Fitting a nanobody to a Flammeovirga DUF481 domain-containing protein

The surface this nanobody covers is a patch of strands and loops on a DUF481 domain-containing protein from Flammeovirga, where acidic side chains lie among aromatic and aliphatic ones. All structures and binding outcomes here are computed, not measured.

Target sequence: MRYLLLLITIFYSYHLQAQILNVEKARLDQGDSVHWVGNIALNYRLINQQIRTQGGGLKTNFARVGKVNDLVLISDLSFLNSEGFDLLQNGFIHGRIEFLKNRKISYEVFSQLQYDQVKGMNERFLIGGNFRYNPIDNDTDHLAIGLGSFYENENWYWEEVTDNETIVTKAQPSIARWNLYITYRSDISDHVFFNFTTYFQSKYSTMDAYRISTVANLNFKISKKLYFNNNFTLWYENQPYVPIDKLNYTIINGIGYNF

Starting nanobody: EVQLVESGGGVVQPGGSLRLSCAASGFTISDYNLYWYRQAAGIERELIASITSRGSEFYVDSVKGRFTISRDNSENTMYLQMNSLRAEDTGLYYCASADPDGRFRRRRKPRYWGQGTLVTVSS

Computed backbone of the complex, before any changes:
């Protein structure tokens, strides 16, 4: 059972990472004219074996690339319903506008709605802004550093259910946080590609109440036929509002051969 | 026989400290989430701190920064260090354990409880 929940966490975390990467790539694709790029994907699966499982998701990525401003809209919504287990839902909707995108320093305004029932987050709403500094931006490497803040309103709910009792923990914080992020992408060689994004989000009042969110990819084209891909995601909260593990991570490795 | 036994309770002045222990027998705590609950007179038992089988601590706001939960798997014992005690901390303190997998399965395992140890904070 623990490994099934880990697989569910891996799946949802992987979707989050991929969408963040696509947003950064769309920002870096500059054209002479205003244009739109995007995709929408739906999936559904039904597994009717000894345990019946239903799952599905909606993923959208949508960007309006302007001359001076970019607009980005991302959705990733998922559900999983397995016989003998509670319904699990997670997802987010993210909107962002970057202003003065062609400058070394730009700024952005963003808003997000999020939920993650695996860790007890029924709802997270945030709205904020960042200054974004792009010290490296060439054909092979891109480095950006963002600093700003956001206001968030969250609803946490956690049930400890045993054979003979149910105990509930809940919290509804409304706070402001500092938001620091680093994003880096590199075509290290024709055969090695690396990217990662890390967020550090701390309460205004103390640095000892913080969250770290990381997504990283390392991909090898070992040959024309052989490839090896690695994805890593991490969420860490040092002072959770409900009695959950502070560290959550996903590691996905894949090796393939074309013949 | 499965048992959880609390100890270390007593009478202490405001601002003082106490260390509670919860010794387990009949099972190994390393695979369990462990909890401290508090019950004041006329009030329902409330969770105040927990530590997961992986070592992650959780505290409610009323004790955060003053109380520290820990576990010693080699001694099969959990602890609660209580500093800067206040009158409202007075109550009966219970330890408890639960299978970390039980939240997601319909076939739950029982929670084990201790008998409680009394903490009185008064001048």
């Amino acid at each position: 059972m623990r490994y099934l929940l880990l697989l569910i966490t891996i799946f949802y975390s992987y979707h989050l990472q991929a969408q963040i990467l696509n947003v950064e790539k769309a920002r870096l694709d500059q054209g002479d004219s205003v244009h739109w790029v995007g995709n929408i994907a739906l999936n559904y699966r039904l597994i009717n074996q000894q345990i019946r499982t239903q799952g599905g998701g909606l993923k959208t990525n949508f960007a309006r690339v302007g001359k001076v401003n970019d607009l980005v809209l991302i959705s990733d919504l998922s559900f999983l319903n397995s016989e003998g287990f509670d319904l699990l839902q997670n997802g987010f909707i993210h909107g962002r506008i970057e202003f003065l995108k062609n400058r070394k320093i730009s700024y952005e305004v963003f808003s997000q709605l999020q939920y993650d029932q695996v860790k007890g987050m029924n709802e997270r709403f945030l709205i904020g802004g960042n200054f974004r500094y792009n010290p490296i931006d060439n054909d092979t490497d891109h480095l950006a550093i963002g600093l700003g803040s956001f206001y968030e309103n969250e609803n946490w709910y956690w049930e400890e259910v045993t054979d003979n009792e149910t105990i509930v923990t809940k919290a509804q914080p409304s706070i402001a946080r500092w938001n620091l992020y680093i994003t880096y992408r590199s075509d290290i060689s024709d055969h090695v590609f690396f990217n990662f994004t890390t967020y550090f989000q701390s309460k205004y009042s103390t640095m000892d109440a913080y969250r770290i969110s990381t997504v990283a990819n390392l991909n090898f084209k070992i040959s024309k036929k052989l490839y090896f891909n690695n994805n890593f995601t991490l969420w860490y909260e040092n002072q959770p509002y409900v009695p959950i593990d502070k560290l959550n991570y996903t590691i996905i490795n894949g090796i393939g051969y074309n013949f | 026989e499965v048992q959880l036994v609390e100890s270390g309770g007593g009478v202490v002045q405001p601002g003082g400290s106490l260390r509670l222990s919860c010794a387990a027998s009949g099972f190994t705590i390393s695979d369990y989430n462990l909890y401290w609950y508090r019950q004041a007179a006329g009030i329902e038992r409330e969770l105040i701190a927990s530590i997961t089988s992986r070592g992650s601590e959780f505290y409610v706001d009323s004790v955060k920064g003053r109380f520290t939960i820990s576990r010693d798997n080699s001694e099969n014992t959990m602890y609660l260090q209580m500093n800067s005690l206040r009158a409202e901390d007075t109550g009966l303190y219970y330890c408890a354990s639960a299978d970390p997998d039980g939240r997601f399965r319909r076939r739950r395992k029982p929670r084990y409880w201790g008998q409680g140890t009394l903490v009185t904070v008064s001048s």

Numbering runs sequentially along each chain, without an antibody scheme. At the start, the binder's CDR2 meets the target loop from P240 to K246, while CDR1, CDR3 and the framework touch the target between W158 and I167. Each candidate modifies the current lead, initially this design.

Q: Would a candidate with R to S at position 108 and R to L at position 111 be preferred over the current lead?

A: No; neither design is predicted to bind better, so the lead stays. In CDR3, R108 rests against target V161 and T162, which serine only grazes. Leucine preserves position 111's contact with target T162.

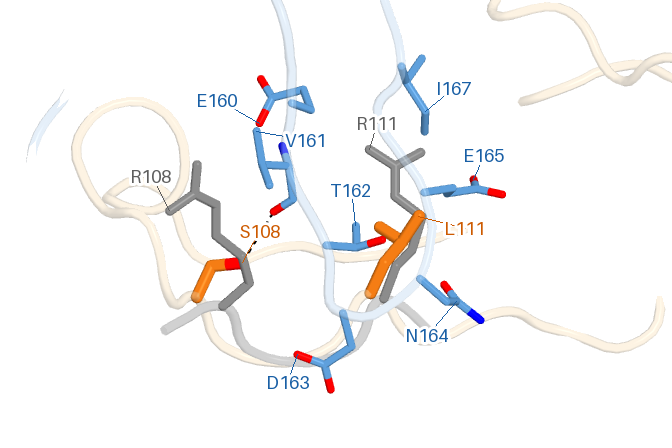
R to S at position 108 and R to L at position 111 near target V161, T162 and D163, with old side chains gray, new ones orange and target residues blue. These views use one predicted model apiece and draw its polar contacts as dashes; only those that persist from model to model count as bonds in the text.

Q: True or false: R to Y at position 106 makes the nanobody a weaker binder.

A: True, predicted binding weakens, and arginine stays. This CDR3 residue only brushes target F85, and the tyrosine version cannot be placed reliably, so the contacts offer no explanation.

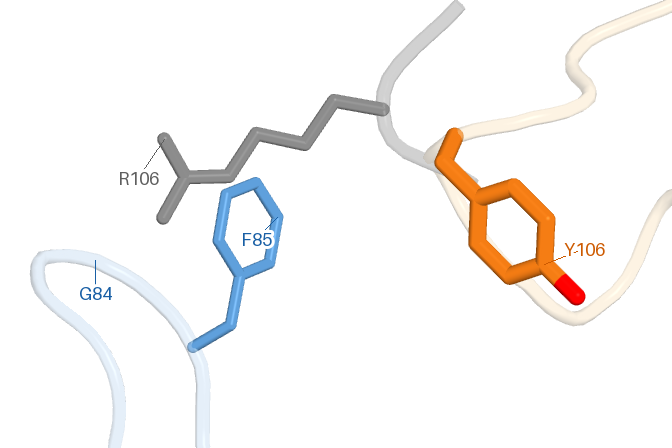
R to Y at position 106, near target G84 and F85.

Q: Does P to I at position 110, with R to D at position 111, help or hurt?

A: It helps predicted binding, and this becomes the current lead. In CDR3, proline only skims target D163, whereas isoleucine lies against E160 and T162 and forms a backbone hydrogen bond with V161. Position 111 gives up target T162.

The binder also shifts. Its R106 gains a hydrogen bond to target N122, contact with W158 and a backbone bond with E159. Meanwhile, binder Y35 loses its hydrogen bond to target E160, and binder R103 and R108 lose their packing against target W158 and V161, respectively. Proline lacks a backbone NH, so replacing it plausibly lets CDR3 pair with the target strand, though neither substitution is tested alone.

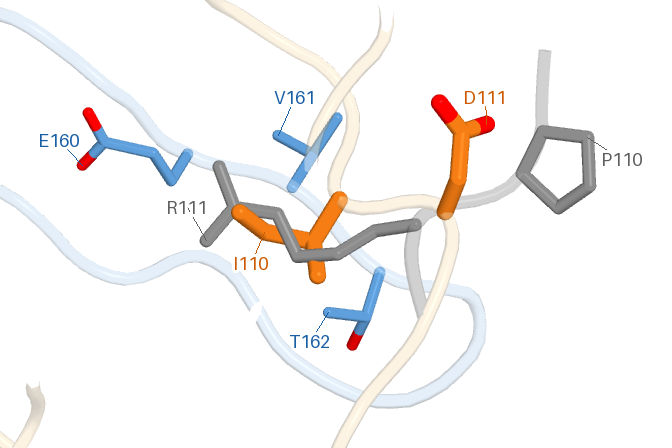
P to I at position 110 and R to D at position 111 near target E160, V161 and T162, with the old binder laid onto the new pose.

Q: Would R to Y at position 105 be preferred for engaging the target?

A: No; modelled binding is about equal, and the lead stays. This CDR3 arginine forms a salt bridge with target D86. Tyrosine still touches D86 and adds target Q117 and V118, perhaps offsetting the lost charge pair.

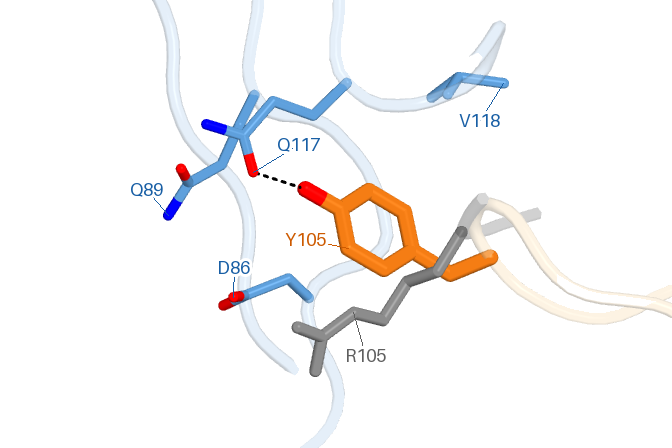
R to Y at position 105, near target D86, Q117 and V118.

Q: True or false: Y to K at position 35, with R to V at position 107, weakens binding.

A: False; predicted binding barely shifts, and neither is kept. Lysine in CDR1 gains a salt bridge to target E160, while valine in CDR3 gives up one to target E159. Binder Y37 adds a hydrogen bond to E160, but binder R106 loses target W158 and its backbone bond to E159. The changes may cancel.

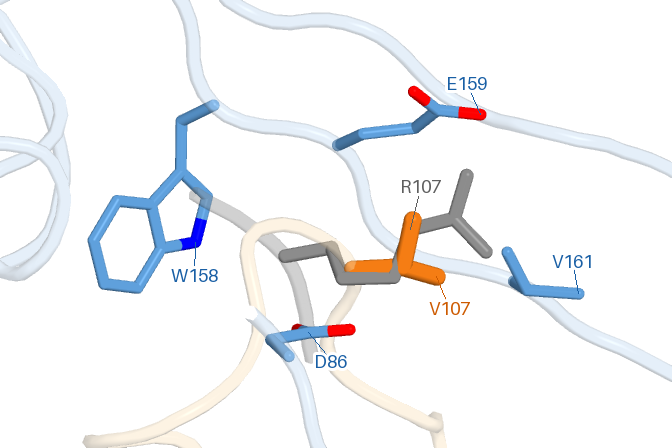
R to V at position 107, near target E159 and V161.

Q: Does S to Y at position 50, with T to N at position 52, help or hurt?

A: It hurts predicted binding badly, and both are dropped. In the lead's CDR2, S50 grazes target P243 and T52 hydrogen-bonds to target D245. The candidate has no dependable placement, so crowding or a broken hydrogen bond is only a guess.

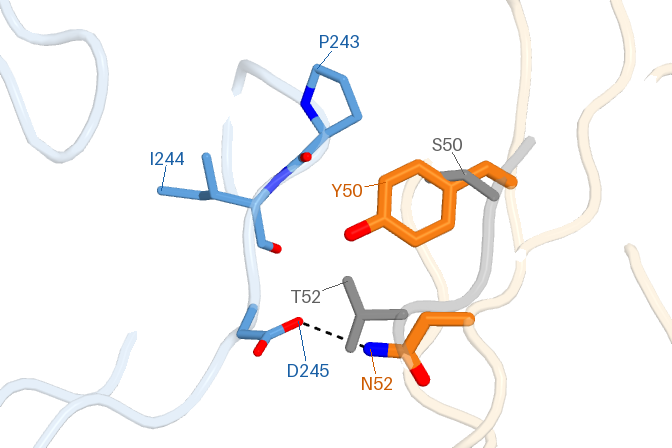
S to Y at position 50 and T to N at position 52, near target P243, I244 and D245.

Q: Would S to T at position 56, with R to F at position 108, be preferred over the current lead?

A: No, the lead is expected to bind far better. Its S56 nestles against target D245 and K246, hydrogen-bonding to the latter's backbone. Its R108 touches target W158 and pairs backbones with E159 and V161. The candidate's position is uncertain, and either substitution could be responsible.

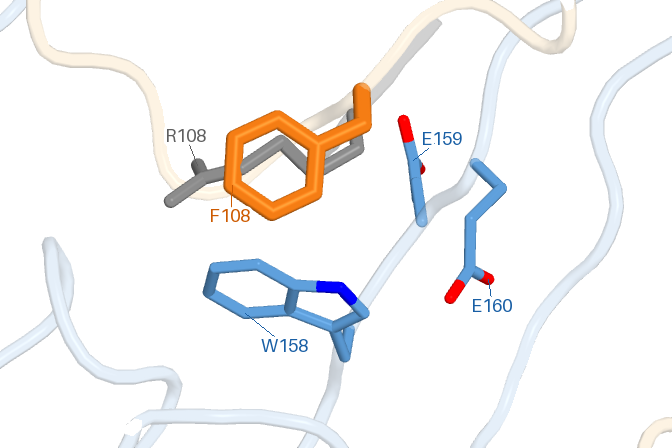
R to F at position 108, near target W158, E159 and E160.

Q: True or false: R to Q at position 103, with R to I at position 105, makes a weaker binder.

A: False, it is predicted to bind more strongly and becomes the current lead. Isoleucine gives up the salt bridge but touches target D86, L87, L88, Q117 and V118. Position 103 merely trades a faint contact with target F85 for one with W158. Covering this partly hydrophobic patch is the likelier cause, although the substitutions come together.

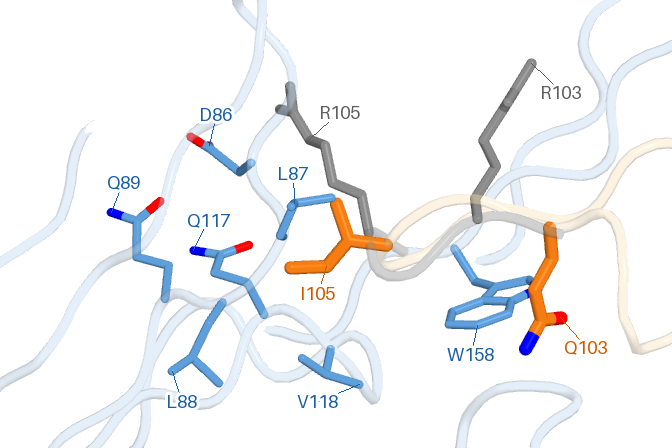
R to Q at position 103 and R to I at position 105, near target D86, L87, L88, V118 and W158.

Q: Does E to Y at position 57, with R to K at position 108, help or hurt?

A: It hurts computed binding greatly, so the lead stays. Position 57 in CDR2 remains marginal beside target K246, and lysine keeps the backbone bonds to target E159 and V161. Binder K109 loses its contact with V161, but that hardly explains so large a drop.

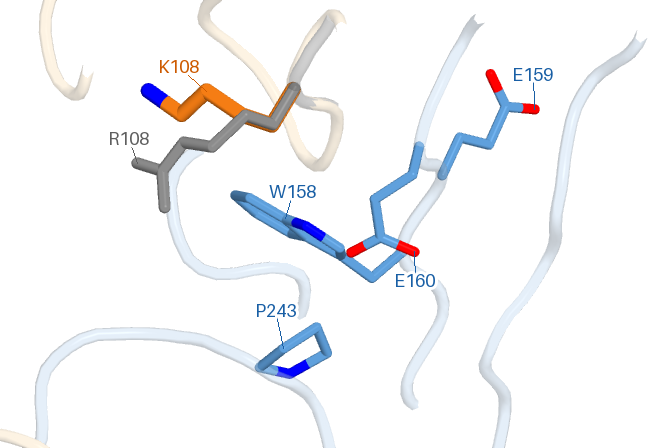
R to K at position 108, near target W158, E159 and E160.

Q: Would D to A at position 101, with F to T at position 104, be preferred?

A: No; the designs are predicted to bind about equally, and the lead stays. Neither CDR3 position holds a lasting target contact before or after.

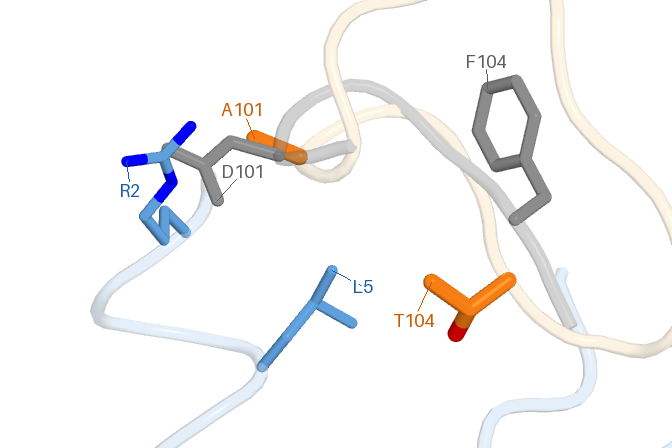
D to A at position 101 and F to T at position 104, with target R2 and L5.

Q: True or false: R to P at position 108, with I to Y at position 110, weakens binding.

A: True, predicted binding becomes much weaker, and both are dropped. In the lead, both positions bond to the target's backbone, and I110 lies against target E160 and T162. No reliable arrangement emerges for the candidate. Proline cannot donate a backbone hydrogen bond and may break the pairing, while tyrosine may fit poorly.

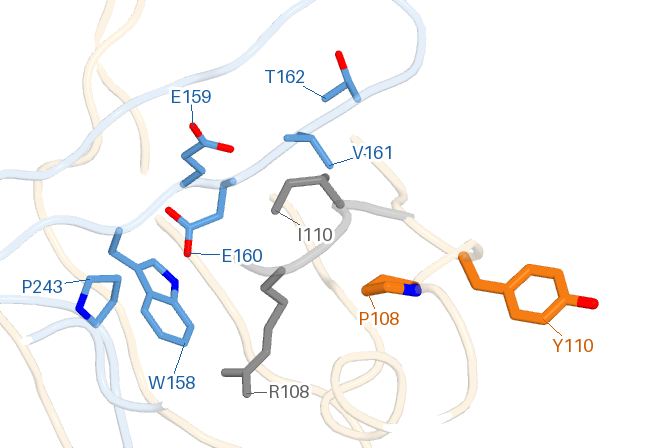
R to P at position 108 and I to Y at position 110 near target W158 through T162, with the candidate laid onto the earlier pose.

Q: Does R to G at position 106, with K to P at position 109, help or hurt?

A: It hurts modelled binding, and the lead stays. Glycine keeps the backbone bond to target E159 but loses arginine's hydrogen bonds to target Q117 and N122 and its contacts with Y157 and W158. Proline loosens the contact with target V161, although binder Q103 settles against target W158. Losing arginine's long polar side chain plausibly contributes.

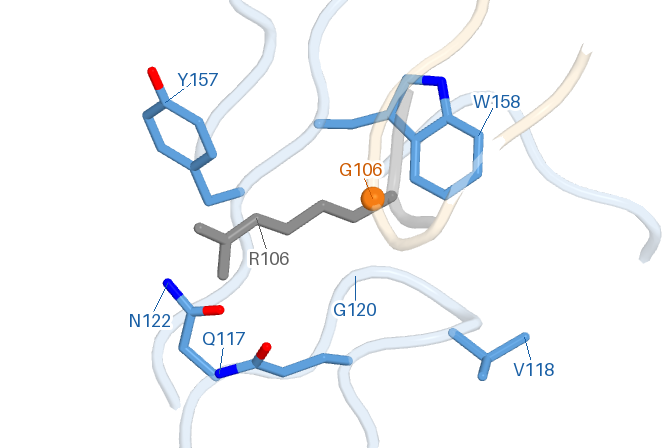
R to G at position 106, near target Q117, N122, Y157 and W158.

Q: Would S to Y at position 56, with I to R at position 105, be preferred over the current lead?

A: No, the lead is predicted to bind far better. The candidate, which cannot be positioned with confidence, replaces both the serine beside target D245 and K246 and the isoleucine on the hydrophobic patch. Earlier leads accommodate R105, so suspicion falls more on the bulky tyrosine.

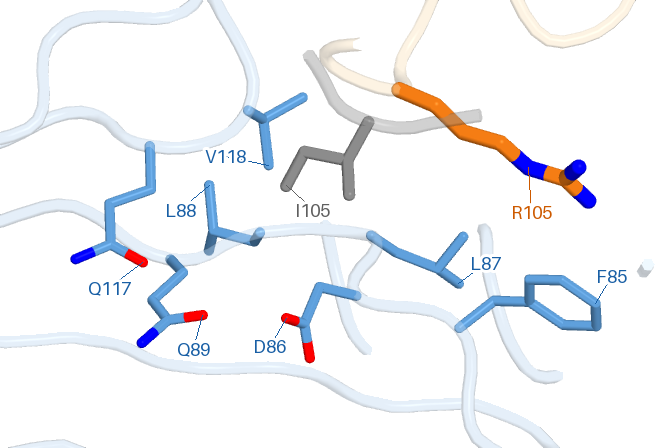
I to R at position 105, near target D86, L87, L88 and V118.

Q: True or false: I to K at position 105, with K to I at position 109, makes a weaker binder.

A: True, expected binding weakens, and neither is kept. Lysine at 105 forms a salt bridge with target D86 but abandons L87, L88 and V118. Isoleucine at 109 only skims target V161. A charge pair apparently cannot repay the lost nonpolar contact.

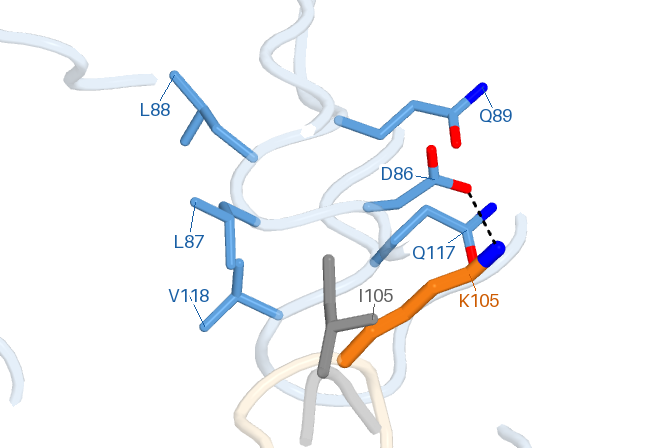
I to K at position 105, near target D86, L87, Q117 and V118.

Q: Does R to S at position 108 help or hurt?

A: It helps predicted binding, and this becomes the current lead. Serine keeps the backbone bonds to target E159 and V161 and adds a hydrogen bond to W158, a likely source of the gain. Nearby contacts also rearrange, with binder Y37 replacing Y35 against target E160. The same substitution brings no gain in the first candidate, perhaps because that one precedes the shift and also alters position 111.

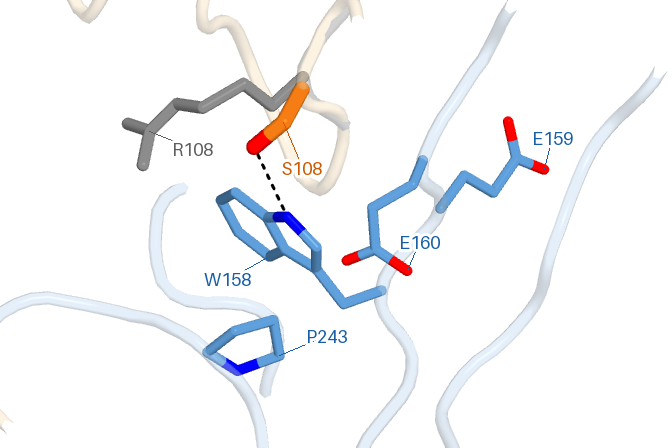
R to S at position 108, near target W158, E159 and E160.

Q: Would S to F at position 50, with I to V at position 105, be preferred?

A: No, the lead is computed to bind better. Phenylalanine gains contact with target P243 and I244, but the shorter valine loses target D86. Binder R45 loses its salt bridge to target E165, and binder R54 its packing against target D245. New CDR2 hydrogen bonds apparently do not compensate.

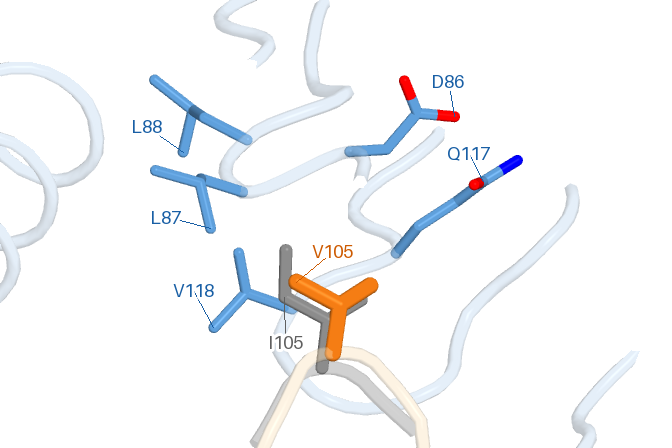
I to V at position 105, near target D86, L87, Q117 and V118.

Q: True or false: Y to M at position 35, with S to T at position 56, weakens binding.

A: True, predicted binding falls sharply, and the lead stays. Position 35 only brushes the target either way. Threonine remains against target D245 and K246 but loses serine's hydrogen bond to the K246 backbone. Its extra methyl group may spoil that geometry, a cost that hydrogen bonds gained elsewhere seem unable to cover, though methionine could contribute too.

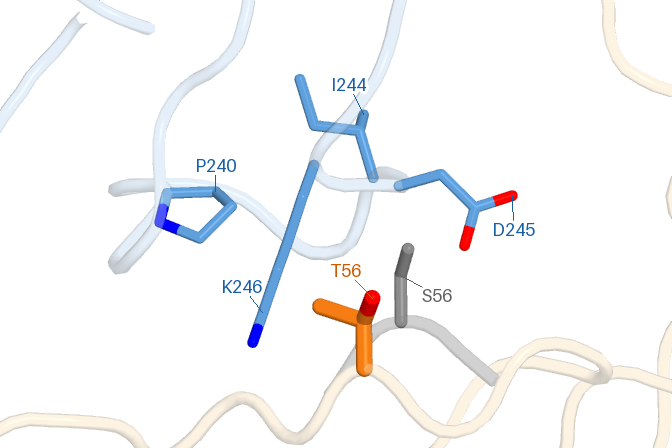
S to T at position 56, near target D245 and K246.

The best design carries R to Q at position 103, R to I at 105, R to S at 108, P to I at 110 and R to D at 111. It is predicted to bind far better than the start, with a confidently modelled interface.

Final nanobody: EVQLVESGGGVVQPGGSLRLSCAASGFTISDYNLYWYRQAAGIERELIASITSRGSEFYVDSVKGRFTISRDNSENTMYLQMNSLRAEDTGLYYCASADPDGQFIRRSKIDYWGQGTLVTVSS

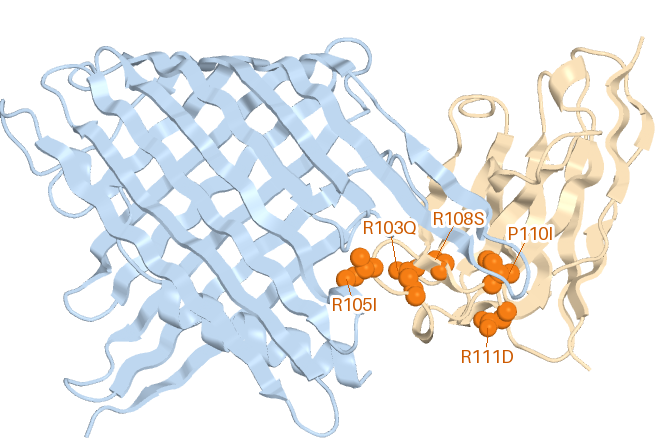
The final complex, with the target pale blue, the binder pale orange and side chains that differ from the start as orange spheres.

The predictions favor a CDR3 whose backbone pairs with target E159 and V161 through positions 106, 108 and 110. They favor isoleucine at 105 against target L87 and V118, arginine at 106 reaching target N122, a small hydroxyl side chain at 108 for target W158, and isoleucine at 110 against target E160 and T162. Binder R107 adds a salt bridge, while positions 101 and 104 appear tolerant.

In CDR2, the favored design keeps polar T52, R54 and S56 around target D245, and aromatic F58 across target P240 to P243. Framework Y37, R45 and W113 gather around target I167. The predictions argue against enlarging binder positions 50 or 56, replacing R106, or putting proline in the paired stretch, though most of that evidence comes from paired substitutions. Despite the target's acidic residues, they favor close fit over positive charge at binder positions 105 and 108.